Substitutions in an antibody Fv against Cas6

The target is the CRISPR-associated endoribonuclease Cas6 from Clostridioides difficile: MHKEHEIKENGVIFKTMSPIIVKNKEGKYLDVEDSNYIECLNYIANLTLESIRGSGLRKPLEFIPLNFKKRVLKEKIRGFKEREFYYINAYAGTFFLKGDMEDLNALYKMGIGYRRTENAGMVDILK

The starting Fv, with its heavy chain (HC) and light chain (LC) each numbered sequentially: VH: QVQLQQPGAELVKPGASVKLSCKASGYTFLFHLMHWVKQRPGHGLEWIGEIYTYKGTANYNEKIQKKATLTADKSSSTAFMQLSSLTSEDSAVYYCARPVGLGYMGVWGAGTTVTVSS VL: DILLTQSPAILSVSPGERVSFSCRASQSVRLLLHWYQQRTNGSPRLLIKYTTQSVSGIPSRFSGSGSGTDFTLSINSVESEDIANYYCQQSFGDRVTFGSGTKLEIK

Backbone model:
Amino acid sequence: MHKEHEIKENGVIFKTMSPIIVKNKEGKYLDVEDSNYIECLNYIANLTLESIRGSGLRKPLEFIPLNFKKRVLKEKIRGFKEREFYYINAYAGTFFLKGDMEDLNALYKMGIGYRRTENAGMVDILK
Amino acid sequence: QVQLQQPGAELVKPGASVKLSCKASGYTFLFHLMHWVKQRPGHGLEWIGEIYTYKGTANYNEKIQKKATLTADKSSSTAFMQLSSLTSEDSAVYYCARPVGLGYMGVWGAGTTVTVSS
Amino acid sequence: DILLTQSPAILSVSPGERVSFSCRASQSVRLLLHWYQQRTNGSPRLLIKYTTQSVSGIPSRFSGSGSGTDFTLSINSVESEDIANYYCQQSFGDRVTFGSGTKLEIK
Repeated sequence: MHKEHEIKENGVIFKTMSPIIVKNKEGKYLDVEDSNYIECLNYIANLTLESIRGSGLRKPLEFIPLNFKKRVLKEKIRGFKEREFYYINAYAGTFFLKGDMEDLNALYKMGIGYRRTENAGMVDILK
Repeated sequence: QVQLQQPGAELVKPGASVKLSCKASGYTFLFHLMHWVKQRPGHGLEWIGEIYTYKGTANYNEKIQKKATLTADKSSSTAFMQLSSLTSEDSAVYYCARPVGLGYMGVWGAGTTVTVSS
Repeated sequence: DILLTQSPAILSVSPGERVSFSCRASQSVRLLLHWYQQRTNGSPRLLIKYTTQSVSGIPSRFSGSGSGTDFTLSINSVESEDIANYYCQQSFGDRVTFGSGTKLEIK
């Protein structure tokens, strides 16, 4: 349904339809307050766009959390025993994203952040 | 610990060109912009332009005569601004500045003072 | 381009007073408005980002408010080291612009 809007400006307010996951190269699931959150968000967005359309971000994304709250996801450790879980810092809510209009439209269709193939990071345009 | 190193001064003759450097250190250099800002003595800050160092694409202040050409060298983490056809109106301090993963200018160089004098 | 108008051009206050700097945008910049301090012979220094957000290493007496087109930087108790020029800057438009600046003097 509903992808009837196209983003026609270099900025948009998004609402998450599923939590956004951002991870650094060392495997840490980042909090929005981590000093490298926006850098890591840009890294995965660039890889996403390279994978889908053959070229990465046209310009860096600027990210401003609005009502953007932590949603800790609990995941079962695959393998040996059912005694342990690990926790994934994820975020849901509203945020402003500035970038190239074509990049924003592509991210709107494909999702933002890590684990998009598991339906994380889906967003809708908030008016 | 992001730092931007700029040479302190350049003395040039009218009509000449100068290439100003801005060497970044302490910093992961992909996915960022480098901004250049001019300040004439006794005047405010004037944005000259920005360069996306990953792609080498630049965006310029269209309200002023295009005097500047922005380039970047990824291997040395250095941004450059070439100023051409210099006049006394180009005598100013030229700053490089950049965000640190954010949309504001969080790190500034010390500035290069360009003096155009015959 | 988005014009940023700062007023007044000069503020003259006594130590310990509260002071406010005004920045008005010719069109909405939403929250993408930032404030800088520049002391004589120094580089600009970021004070407030995204209208209200604090910056590590900046004294808590500095605060920001506003949205859209009307923005304020405040110092709740001015100190002598606050003598400087203050600039607003927007990052919403396709091109960055700075305000004309406000000079703070201490009497």

All structures and effects here are computed predictions, and none has been confirmed by experiment.

1. The first round makes HC Y52W/G103R. In CDR-H2, Y52 lies against target loop residues R58, K59 and P60, while G103 in CDR-H3 grazes target E62. In terms of predicted binding, the pair is neither a gain nor a loss, so the starting design remains the current lead. W52 trades target R58 for L57, and R103 meets target E62 but also nears the positive K98, so benefits and costs may cancel.

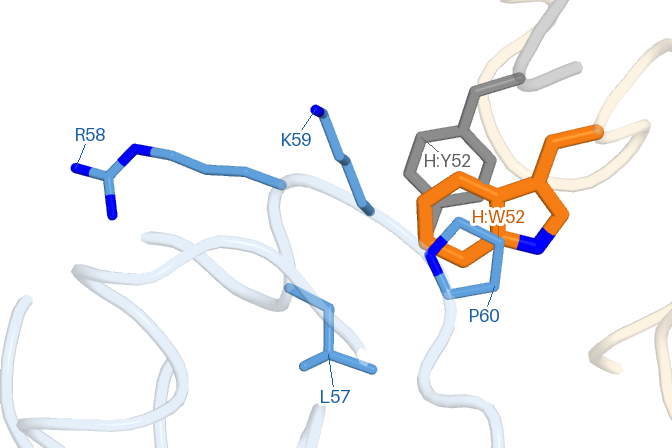
HC Y52W beside target L57, R58, K59 and P60, with the old side chain gray, the new one orange and target residues blue. Each close-up shows one of several predicted models, with close polar atoms joined by dashes; the description keeps to bonds found in a majority of the models.

2. HC G101D is combined with LC Y50L. G101 has no consistent contact, while Y50 in CDR-L2 hydrogen-bonds to target E62 and rests against it and I64. Predicted affinity goes down sharply, and the pair is dropped. The model cannot place this variant reliably. Leucine lacks the hydroxyl that reaches E62, a plausible cause, though the new aspartate may also contribute.

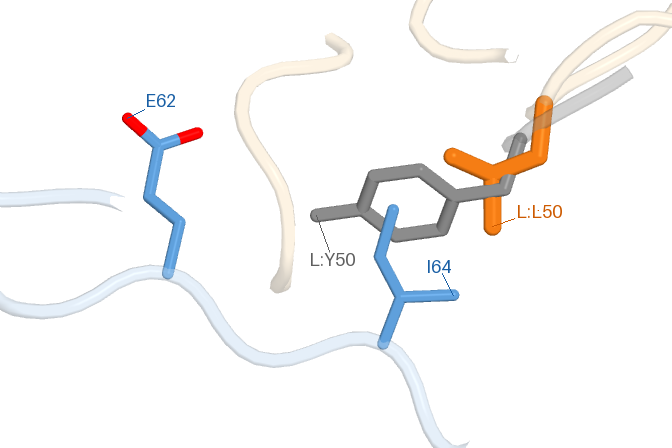
LC Y50L with target E62 and I64.

3. Next comes HC T28N with LC S91N. T28 in CDR-H1 brushes target E39, and S91 in CDR-L3 hydrogen-bonds to target E62 and, through backbone, to K98. Basically, the pair pushes predicted binding upward and becomes the current lead. N28 makes no lasting contact, N91 keeps both bonds, and the HC G103 backbone gains one to target E62. Fuller bonding of that carboxylate may help, but neither substitution can be credited alone.

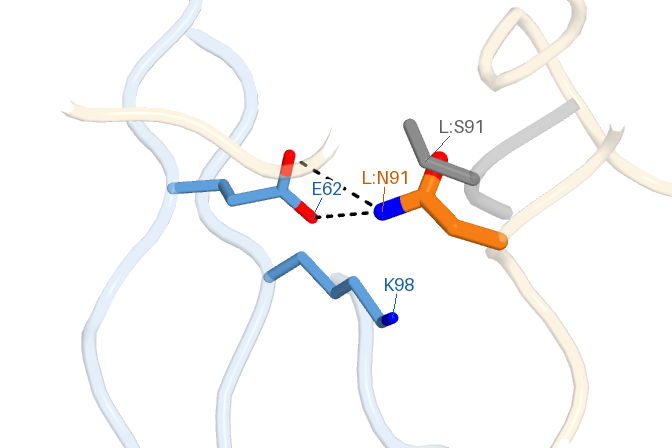
LC S91N with target E62 and K98.

4. This round tries LC R30Y/D94R. R30 in CDR-L1 forms a salt bridge with target E9 and leans on F96, while D94 in CDR-L3 only skims target N10. In terms of modelled binding, this is a step backward and is discarded. Y30 merely grazes target I13, R94 adds no contact, and LC L32 loses target K98. Giving up the charge pair with E9 is a likely cost.

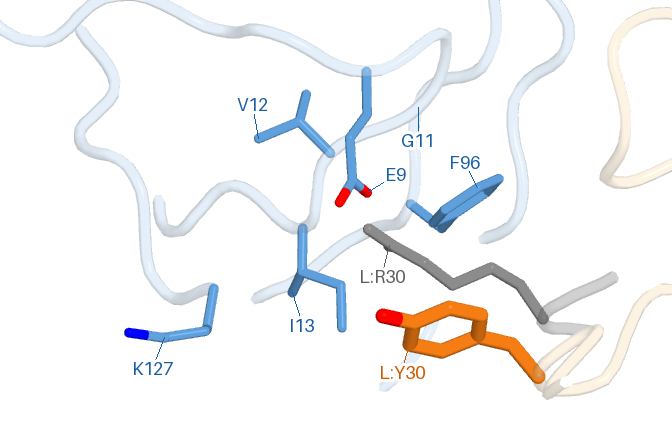
LC R30Y with target E9, G11, V12, I13, F96 and K127.

5. HC G101N is paired with LC Y50G. G101 lightly touches target I38 and L61, and Y50 bonds to target E62 and covers I64. Predicted affinity goes down, so the current lead stays. N101 settles against target I38 and a few contacts appear elsewhere, but G50 holds nothing. Both variants lacking this tyrosine fare poorly, suggesting that it matters, although both also alter HC position 101.

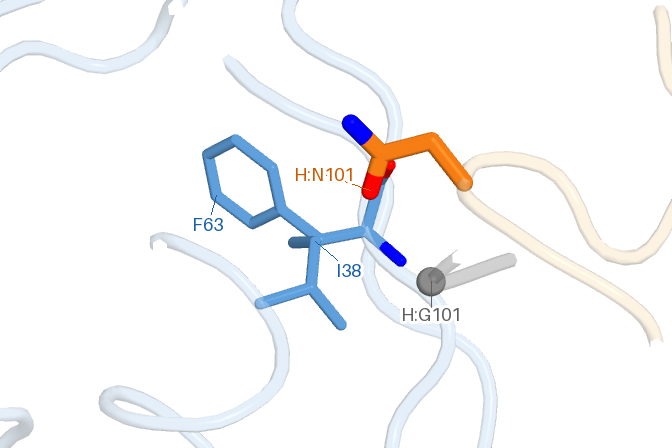
HC G101N with target I38 and F63, the old binder overlaid on the new pose.

6. The substitutions here are HC F29Y/L102N. F29 in CDR-H1 has no regular partner, and L102 in CDR-H3 sits against target I38 and E62. Basically, the pair moves expected binding upward and is carried forward. Y29 reaches E39 on a target helix, N102 keeps I38, and HC K55 gains a hydrogen bond to the target L57 backbone. The wider footprint may explain the gain, as may removing a leucine from beside charged E62.

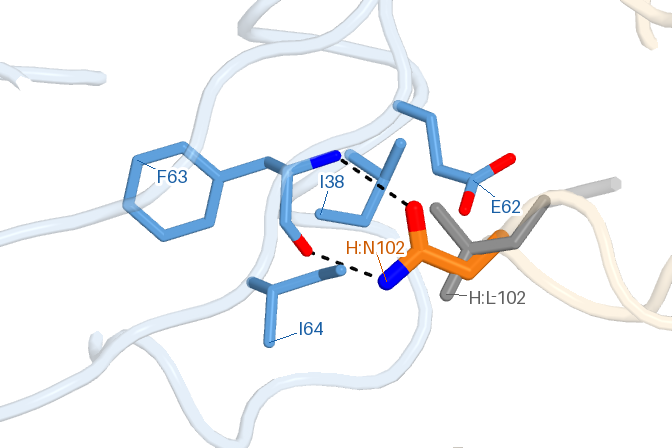
HC L102N with target I38, E62, F63 and I64.

7. HC G101F is made alone, at a glycine that has only slight contact with target I38. In terms of predicted binding, it is an improvement and becomes the current lead. The new ring rests against S35 in a target loop. It probably fills space that glycine left empty, and it may also stiffen CDR-H3.

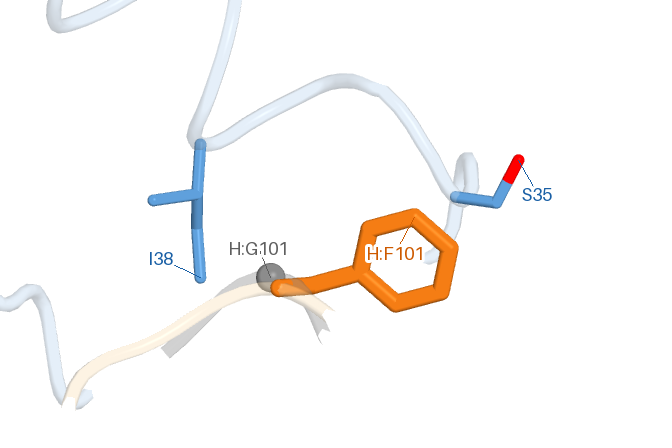
HC G101F with target S35 and I38.

8. HC H32V replaces a CDR-H1 histidine that grazes target P60. Predicted affinity stays about the same, and the substitution is not kept. Valine touches P60 just as faintly, so this side chain seems to contribute little.

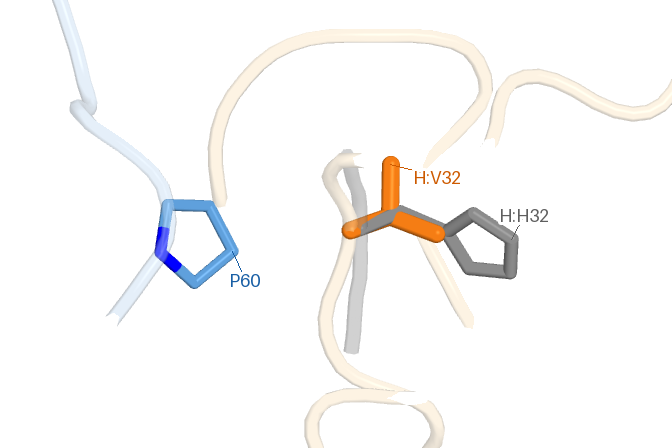
HC H32V with target P60.

9. HC Y29H is joined by LC N91K. Y29 lies against target E39, and N91 has its hydrogen bond to target E62 and backbone bond to K98. Basically, the pair pushes predicted binding far downward and is rejected. H29 retains E39, but K91 loses the E62 bond. Nearby, LC L31 and F92 let go of target I64 and F96, despite new polar contacts from CDR-L3. Lysine might seem a natural partner for glutamate, but it is probably too long for a site that accepts serine and asparagine.

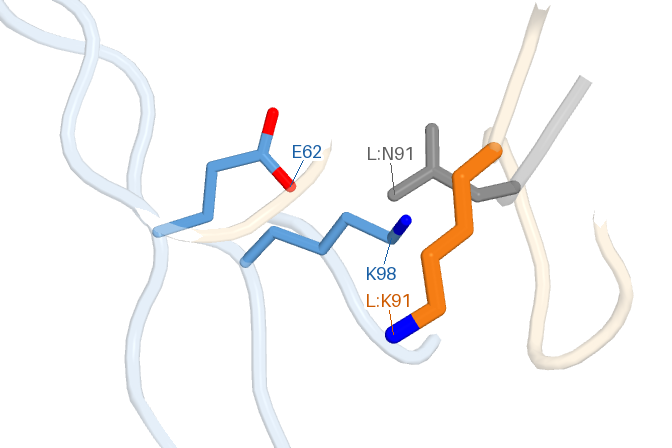
LC N91K with target E62 and K98.

10. LC L31F enlarges a CDR-L1 leucine that rests on target I64. In terms of computed binding, it is neither a gain nor a loss, and leucine stays. F31 touches both target I64 and F96, but LC F92 loses F96. One ring appears simply to take over from another on this hydrophobic patch.

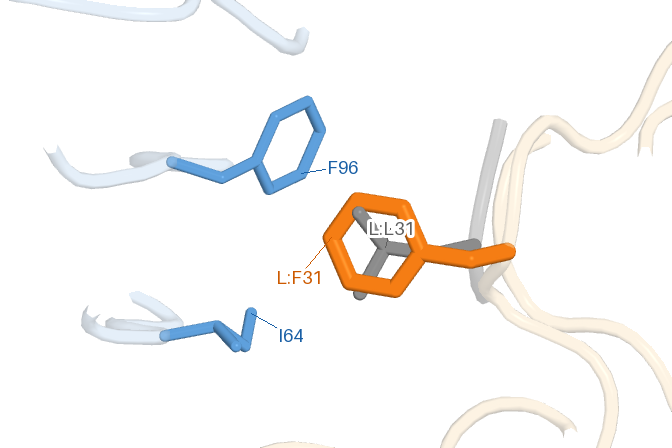
LC L31F with target I64 and F96.

11. This round makes HC G103D with LC F92L. G103 skims target E62, and F92 in CDR-L3 lies against target E9 and F96. Predicted affinity goes down steeply, leaving the current lead in place. D103 forms a salt bridge with target K98 but sits near the like-charged E62, and L92 only brushes target F96 and K98. HC N102 also loses a hydrogen bond to the target F63 backbone, and LC L31 leaves target I64. Repulsion and lost aromatic packing could both be responsible.

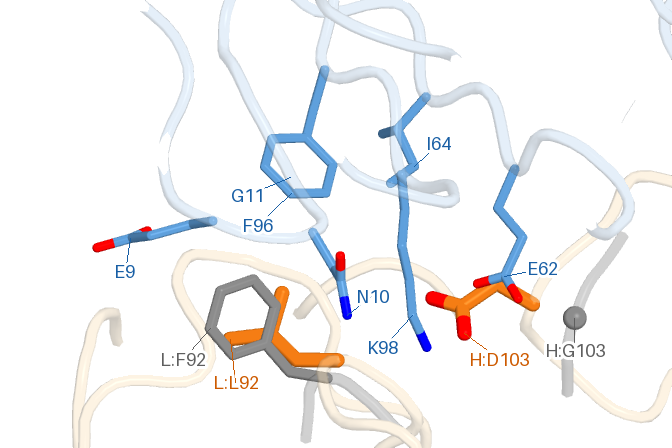
LC F92L and HC G103D with target E9, N10, G11, E62, I64, F96 and K98.

12. HC T57V is tried with LC L31E. T57 in CDR-H2 has marginal contact with target R58, and L31 covers target I64. Basically, the pair drives modelled binding far downward and is set aside. Neither new residue keeps a stable contact, and HC N102 again loses its bond to target F63. Since phenylalanine is tolerated at LC 31, the likelier problem is a charge facing a hydrophobic surface.

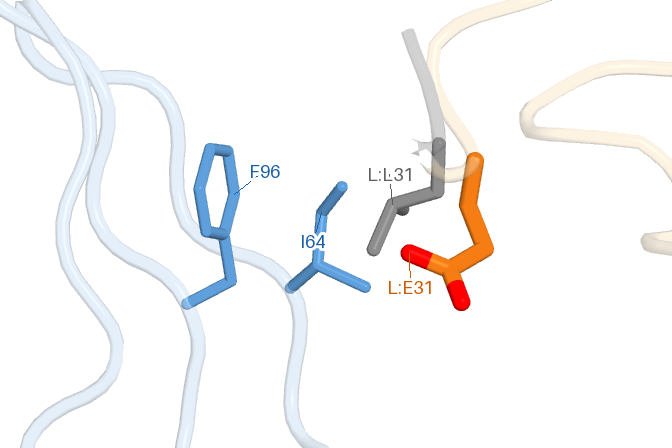
LC L31E with target I64 and F96.

13. HC F101D/N102L alters two CDR-H3 neighbors. F101 leans on target S35, while N102 touches target I38 and E62 and bonds to the F63 backbone. In terms of predicted binding, this is a step backward and is not adopted. D101 gives up S35 and just grazes target I38, L102 keeps its packing without the bond, and LC L31 loses target I64. Removing a ring that helped on its own probably accounts for some of the decline.

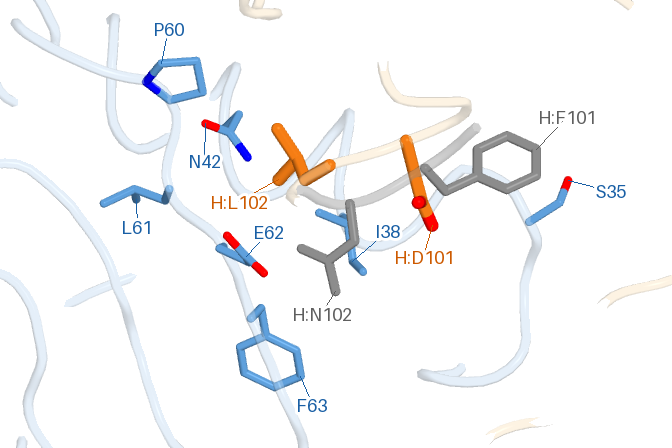
HC N102L and F101D with target S35, I38, N42, P60, L61, E62 and F63.

14. HC Y52F/T57E changes CDR-H2, where Y52 lies along target R58, K59 and P60, and T57 brushes target R58. Predicted affinity is essentially unchanged, as is the current lead. F52 keeps those contacts and adds target L57, while E57 forms no salt bridge with R58. Small gains by HC Y29 and F31 bring no clear benefit. With tryptophan also tolerated, position 52 seems to work through its ring rather than its hydroxyl.

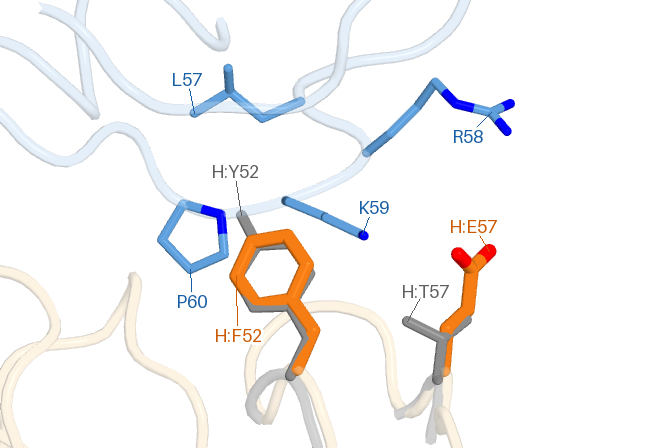
HC Y52F and T57E with target L57, R58, K59 and P60.

15. HC F31Y/H32V changes CDR-H1, where F31 rests against target helix residues N42, Y43 and N46, and H32 skims target P60. Basically, the pair leaves predicted binding about where it was and is not retained. Both new residues repeat the old contacts. H32V alone was neutral, so the added hydroxyl probably offers little.

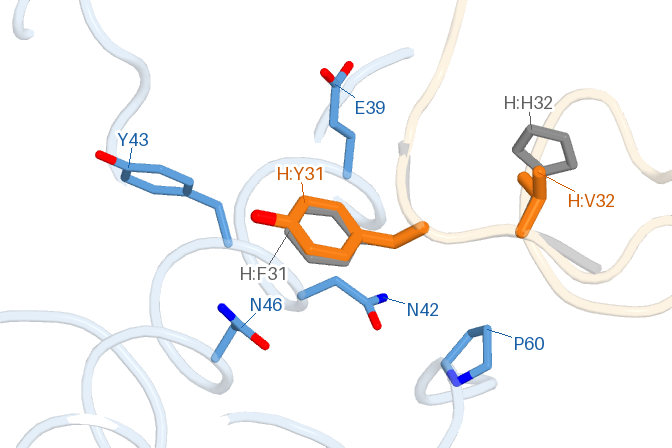
HC F31Y and H32V with target E39, N42, Y43, N46 and P60.

The best design is the lead from round 7, carrying HC T28N/F29Y/G101F/L102N and LC S91N. It is predicted to bind far better than the start, with a confidently modelled interface: VH: QVQLQQPGAELVKPGASVKLSCKASGYNYLFHLMHWVKQRPGHGLEWIGEIYTYKGTANYNEKIQKKATLTADKSSSTAFMQLSSLTSEDSAVYYCARPVFNGYMGVWGAGTTVTVSS VL: DILLTQSPAILSVSPGERVSFSCRASQSVRLLLHWYQQRTNGSPRLLIKYTTQSVSGIPSRFSGSGSGTDFTLSINSVESEDIANYYCQQNFGDRVTFGSGTKLEIK

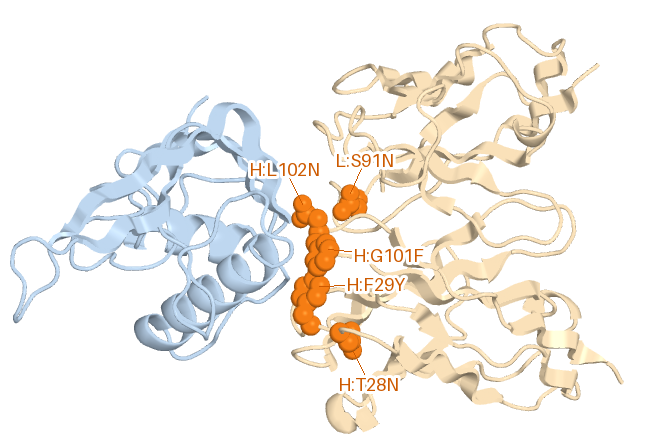
The whole final complex, with the target pale blue, the Fv pale orange and side chains that differ from the start as orange spheres.

On the target's strands, the predictions favor neutral hydrogen-bond donors around E62, supplied by LC Y50 and N91, and hydrophobic cover for I64 and F96, supplied by LC L31, L32 and F92. Beside these, LC R30 provides a positive partner for target E9.

For the heavy chain, they favor a ring at 101 against target S35 and an asparagine at 102 that can bond to the target F63 backbone. Aromatic residues at HC 29 and 31 lie along the target helix from E39 to N46, and one at HC 52 covers the target loop from R58 to P60. HC 31 and 52 tolerate other rings without a clear gain.

The changes to avoid are removing LC Y50 or R30, shrinking LC F92, and putting glutamate at LC 31, lysine at LC 91 or aspartate at HC 101 or 103. Each was tried only alongside another substitution, so these cautions are less certain than the predicted benefit of HC G101F.